Antibody variants against the archaeal DNA-binding protein MK1619

Picture a tyrosine on a helix of MK1619, with all three heavy-chain binding loops of an antibody gathered around it. Beside it lie aliphatic side chains, and a little farther along, a stretch rich in lysine and arginine faces the light chain.

Here is the target: MTDPELERIRRKKIMELQRKLEESQEKKVEEEREKKALEEAQRRAMLRRILTPEARERLARVRLARPQLAQAVENYLLQLAQTGQLKEKIDEDQLKRILKQVSDATRKEYRIRFKRK

And here is our starting antibody Fv: VH: EVQLVESGGGLVQPGGSLRLSCAASGFAFFLHEMNWVRQAPGKGLEWVGEIAPTLLGGTTHYAESVKGRFTISRDDSKNSLYLQMNSLKTEDTAVYYCARLNILAAINSGDDGKGDPWGQGTTVTVSS VL: DIVMTQTPLSLSVTPGQPASISCKSSQSLDQGSEFIDLNWVLQKPGQSPQRLIYEVSKRFSGVPDRFSGSGSGTDFTLKISRVEAEDVGVYYCMQMEGLSTFGQGTKLEIK

Every structure we discuss is predicted, and every change in binding is a model's estimate rather than a measurement. Antibody residues carry H: or L: for the heavy or light chain, and target residues have no prefix. Numbering runs sequentially along each chain, not by an antibody scheme. Each trial modifies the current lead and is compared with it.

Trial 1. We begin with L:S33→R + L:E55→L. The serine, in CDR-L1, hydrogen-bonds to R111, and the glutamate, in CDR-L2, forms a salt bridge with R97. The variant is predicted to bind worse, so we set it aside. It has no reliable pose, but adding a positive charge and removing a negative one plausibly suits this basic surface poorly.

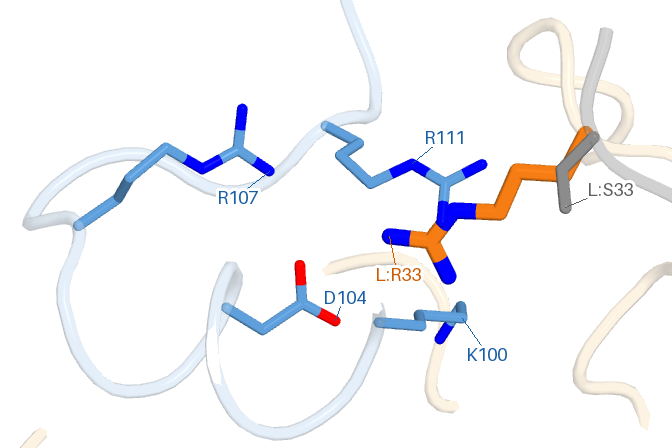
L:S33→R is overlaid on the earlier pose near K100, D104, R107 and R111, with the old side chain gray, the new one orange and target residues blue. Here and below, any dashes link polar atoms that lie close in one sampled model; the text goes by what most predictions agree on, which may be fewer bonds.

Trial 2. Next comes L:Q31→E + L:S100→P. The CDR-L1 glutamine rests against I112, while the CDR-L3 serine has no lasting target contact. The pair is predicted to be neutral, and the current lead stays. The glutamate only grazes R113 and F114, and the proline finds no partner, so the added charge seems to go largely unused.

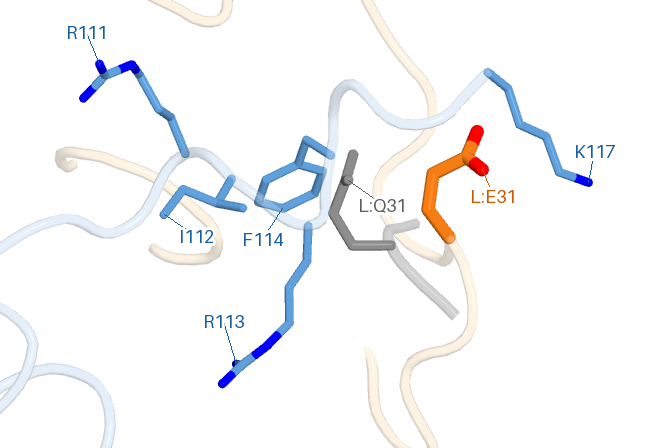
L:Q31→E is shown with R111, I112, R113 and F114.

Trial 3. Within CDR-L1, we try L:S33→D + L:F35→Y. The serine bonds to R111, and the phenylalanine lies against K96, R97 and K100. By the score this is about a tie, and neither mutation is kept. The pose shifts: the tyrosine retains K96 and R97 and hydrogen-bonds to D93, while the aspartate makes no steady contact. Gains and losses may cancel.

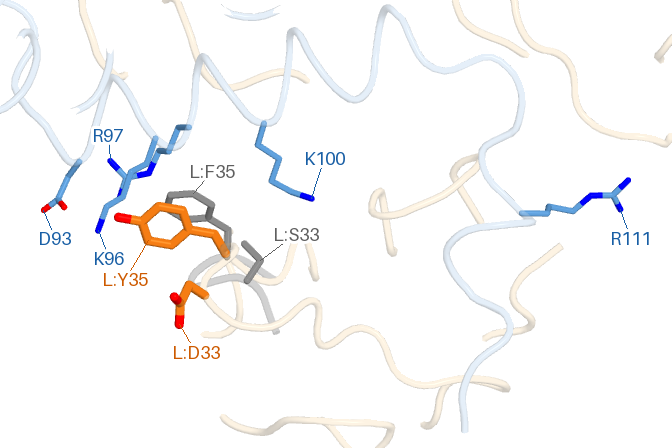
L:S33→D + L:F35→Y appear with D93, K96, R97, K100 and R111.

Trial 4. Now consider L:E55→Q + L:G98→F. The glutamate pairs with R97, and the CDR-L3 glycine just brushes I112. This variant underperforms in silico and is dropped. Its placement is uncertain, so we can only suspect the missing charge, crowding by the new ring, or both.

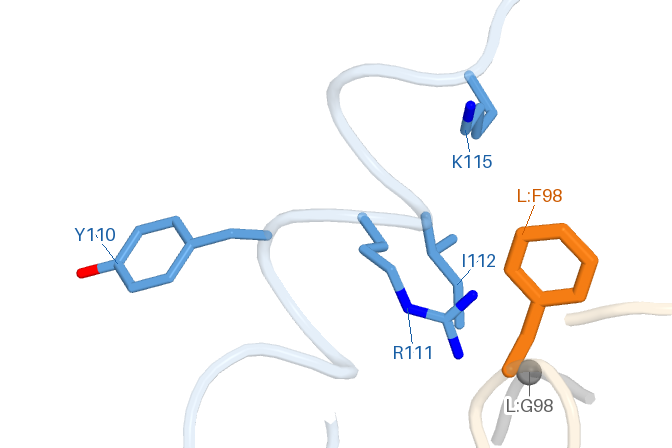
L:G98→F is drawn with Y110, R111, I112 and K115.

Trial 5. H:L56→R + L:E34→D alters both chains. The CDR-H2 leucine sits against Y76, V102 and A105, and the CDR-L1 glutamate lies along K96 in a salt bridge. The combination is predicted to be deleterious, and we leave it behind. No dependable structure emerges. Arginine may fit a largely nonpolar patch badly, and the shorter aspartate may struggle to reach the lysine.

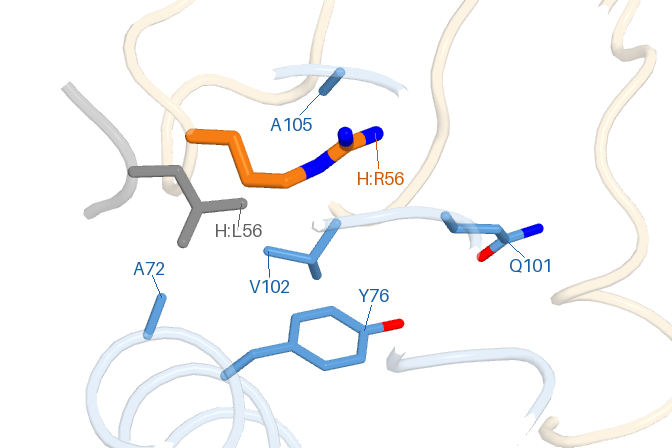
H:L56→R is shown with Y76, Q101, V102 and A105.

Trial 6. L:L29→I changes a CDR-L1 leucine that has no persistent contact with the target. Predicted binding is about the same, so leucine stays. The isoleucine meets F114, as L:I2 and L:E97 now do too. Notice that extra contacts need not bring a predicted gain.

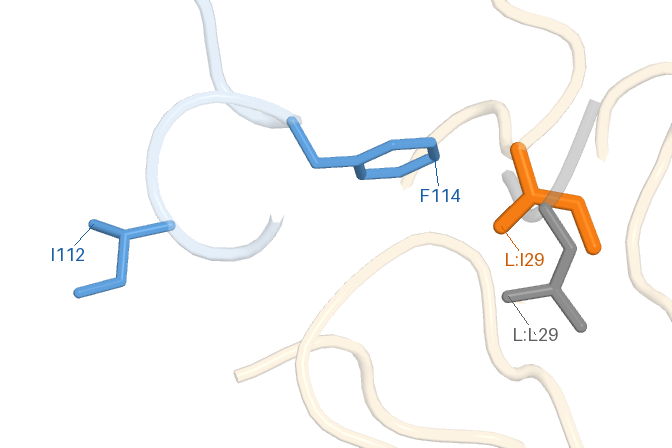
L:L29→I appears beside I112 and F114.

Trial 7. In CDR-H2 we make H:P53→W + H:L55→S. The proline skims Y76, and the leucine covers N75, Y76 and Q79. The variant roughly matches the current lead in silico and does not replace it. Tryptophan now presses on Y76 and V102, while serine hydrogen-bonds to Q79. Packing gained at one position perhaps offsets packing lost at the other.

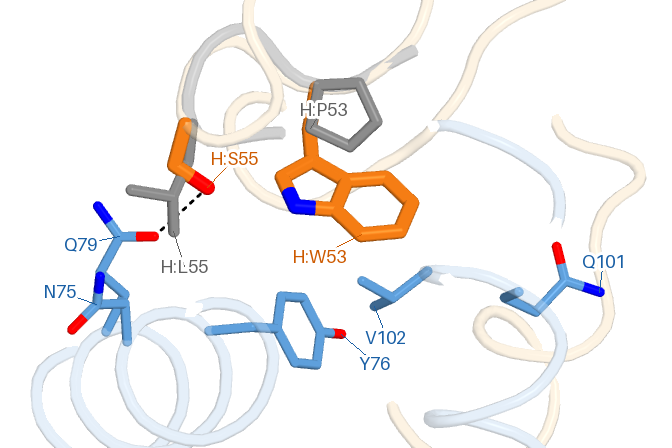
H:P53→W + H:L55→S are drawn with N75, Y76, Q79 and V102.

Trial 8. H:I107→G removes a CDR-H3 side chain that leans on Q94 and I98. The mutation is predicted to be neutral and is not carried forward. Glycine makes only a glancing contact with K87, which suggests that the isoleucine's packing is dispensable in this design.

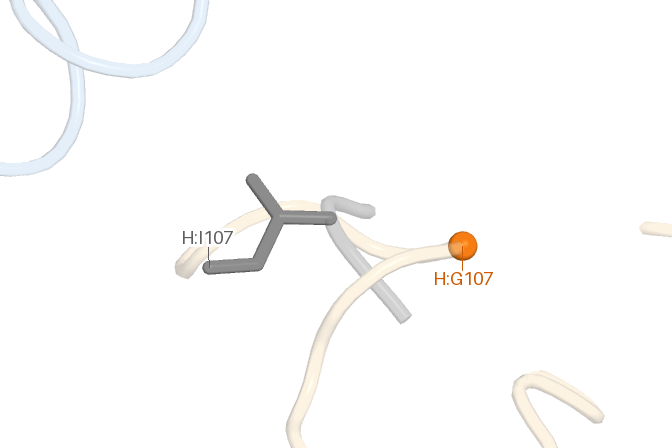
H:I107→G is shown with the old binder overlaid on the new pose and no target residue close enough to draw.

Trial 9. Take H:L56→Y + H:N102→I. The leucine contacts Y76, V102 and A105, and the CDR-H3 asparagine rests on Q101. The result is inferior by the score, so the current lead stands. Without a trustworthy pose, contacts cannot explain this, and either mutation could be responsible.

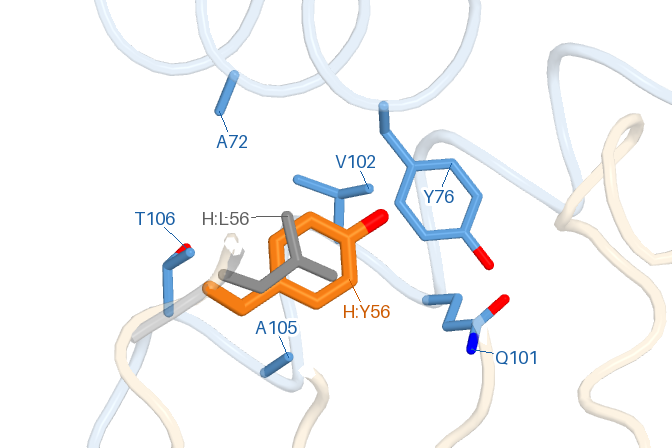
H:L56→Y is overlaid on the earlier pose near Y76, Q101, V102 and A105.

Trial 10. H:L31→M takes us to CDR-H1, where the leucine touches Q79, L80 and T83 and its backbone hydrogen-bonds to Y76. We see essentially no predicted change and keep leucine. Methionine preserves the backbone bond and lies against Y76, Q79 and L80, so one nonpolar side chain apparently stands in for another.

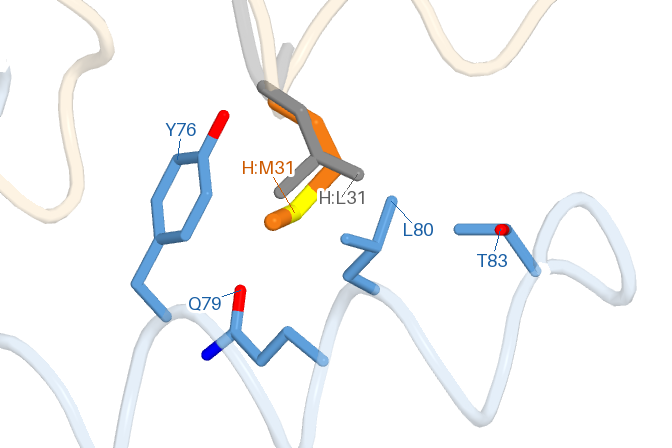
H:L31→M appears with Y76, Q79, L80 and T83.

Trial 11. Next is L:Q31→P + L:E97→Q. The glutamine contacts I112, while the CDR-L3 glutamate lightly brushes K100, R111 and I112. The variant is about level by the score and is not adopted. Proline has no steady partner, and the new glutamine only grazes K100. The original contacts probably contribute little here.

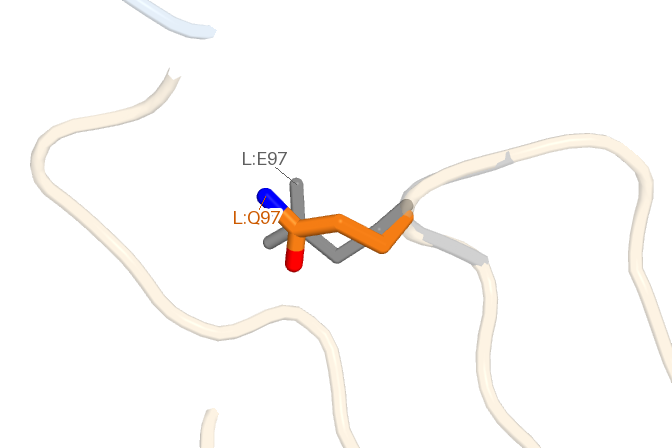
L:E97→Q is shown with the old binder overlaid on the new pose and no target residue within drawing range.

Trial 12. H:S109→N replaces a CDR-H3 serine that scarcely reaches K87. This variant is predicted to bind better and becomes the current lead. The asparagine itself has no stable target contact, although L:S33 now settles against K100. The contacts offer no direct explanation; an effect on loop shape is one possibility.

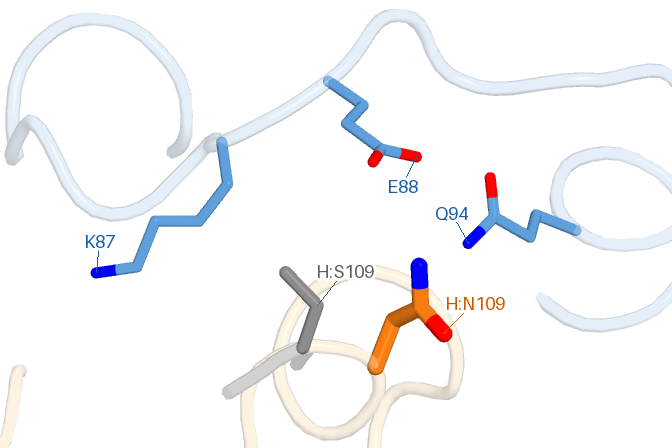
H:S109→N is drawn with K87, E88 and Q94.

Trial 13. On that background we try H:L56→W + H:N102→S. Here the leucine rests on V102, and the asparagine just skims Q101. The pair outperforms the current lead in silico, and we keep both. Tryptophan spans Y76, Q101, V102 and A105, while serine has no regular partner. New hydrogen bonds join H:E33 to Q101, the H:I107 backbone to Q94, and H:N108 to the Q85 backbone. The broad indole may cover this patch well, perhaps with room freed by the small serine. Remember that tyrosine, paired with H:N102→I, is predicted to be deleterious, so we cannot simply credit an aromatic ring.

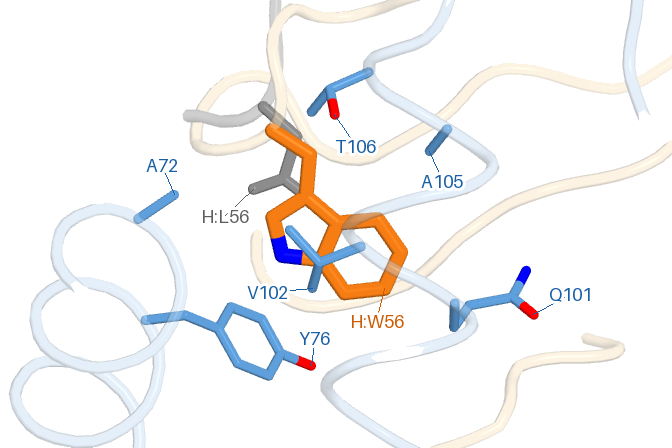
H:L56→W is shown with Y76, Q101, V102 and A105.

Trial 14. Now we make H:N108→L + L:S100→P. The CDR-H3 asparagine holds that hydrogen bond to the Q85 backbone, and the serine has no consistent contact. The combination is predicted to be beneficial and joins the current lead. Leucine gives up the bond and only brushes L86, while proline still finds no partner. A nonpolar residue may suit the neighborhood of L86, but so faint a contact hardly explains the gain, and neither mutation is tested alone.

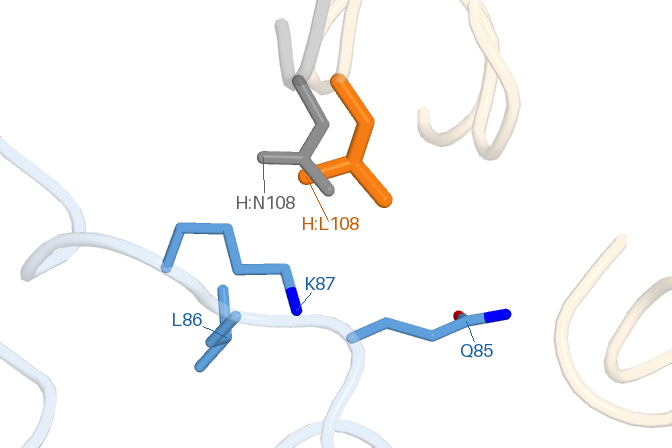
H:N108→L appears with Q85, L86 and K87.

Trial 15. H:L55→I + H:L104→I changes the branching of two side chains. The first leucine lies on Y76 and Q79, and the second, in CDR-H3, on L80. The variant is superior by the score and takes over as the current lead. H:I55 adds N75 to its contacts, and H:I104 meets Y76 and Q101. Elsewhere, H:L108 settles onto L86 and forms a backbone hydrogen bond to Q94, H:L31 trades Q79 and L80 for Q85, and H:F30 leaves Q79. The benefit likely reflects a wider repacking of the heavy-chain loops.

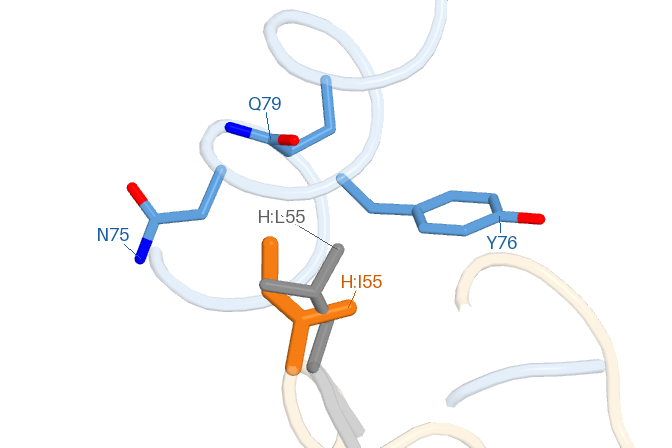
H:L55→I is drawn with N75, Y76 and Q79.

Trial 16. Consider H:L108→T + L:E34→D. The leucine nestles among L80, L86 and I90, with its backbone bonded to Q94. The glutamate lies along K96 in a salt bridge, close to the similarly charged D93. This variant is predicted to bind far worse and is discarded. The model cannot place it reliably. The smaller, more polar threonine may leave the hydrophobic cluster uncovered, and aspartate may weaken the salt bridge, but we cannot separate the two effects.

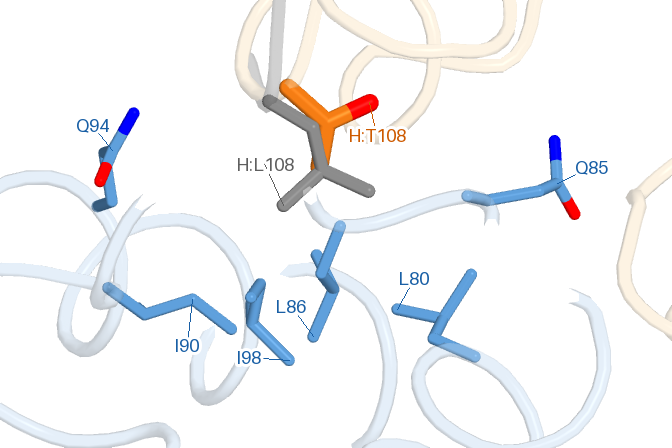
H:L108→T is shown with L80, L86, I90 and Q94.

The best design overall is therefore the one from trial 15, carrying H:L55→I + H:L56→W + H:N102→S + H:L104→I + H:N108→L + H:S109→N + L:S100→P. It is predicted to bind far better than the start, and its interface is modelled with confidence.

Here is its sequence: VH: EVQLVESGGGLVQPGGSLRLSCAASGFAFFLHEMNWVRQAPGKGLEWVGEIAPTIWGGTTHYAESVKGRFTISRDDSKNSLYLQMNSLKTEDTAVYYCARLSIIAAILNGDDGKGDPWGQGTTVTVSS VL: DIVMTQTPLSLSVTPGQPASISCKSSQSLDQGSEFIDLNWVLQKPGQSPQRLIYEVSKRFSGVPDRFSGSGSGTDFTLKISRVEAEDVGVYYCMQMEGLPTFGQGTKLEIK

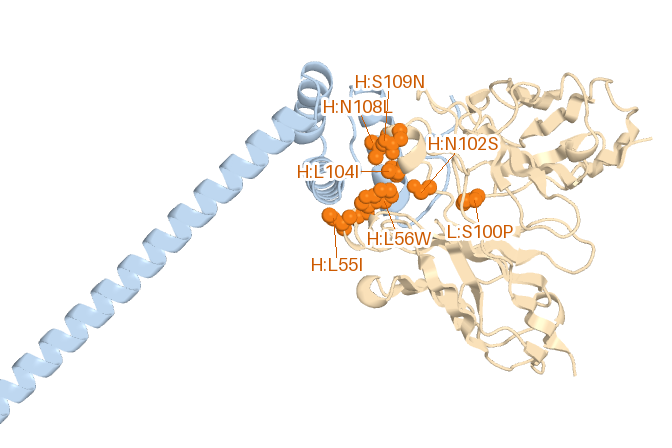
The whole final complex shows the target in pale blue, the binder in pale orange and side chains that differ from the start as orange spheres.

So what does this target want? Around Y76, the predictions favor nonpolar side chains: H:L31, the branched H:I55 and H:I104, and the broad H:W56, which also reaches Q101, V102 and A105. The support for that tryptophan comes together with a small serine at H:102. A second hydrophobic patch, formed by L80, L86 and I90, accommodates H:L108. Next door, asparagine is favored over serine at H:109, despite having no steady contact.

Along the basic helix, the predictions favor keeping glutamates at L:34 and L:55, opposite K96 and R97, while either phenylalanine or tyrosine appears acceptable at L:35. Variants with extra acids at L:31 or L:33 bring no predicted gain, so the placement of a charge seems to matter.

The predictions argue against removing the charge at L:55, shortening L:E34, or putting arginine or tyrosine at H:56 or threonine at H:108. Each of these warnings comes from a paired mutation, so treat the other partners with suspicion too: arginine at L:33, phenylalanine at L:98 and isoleucine at H:102.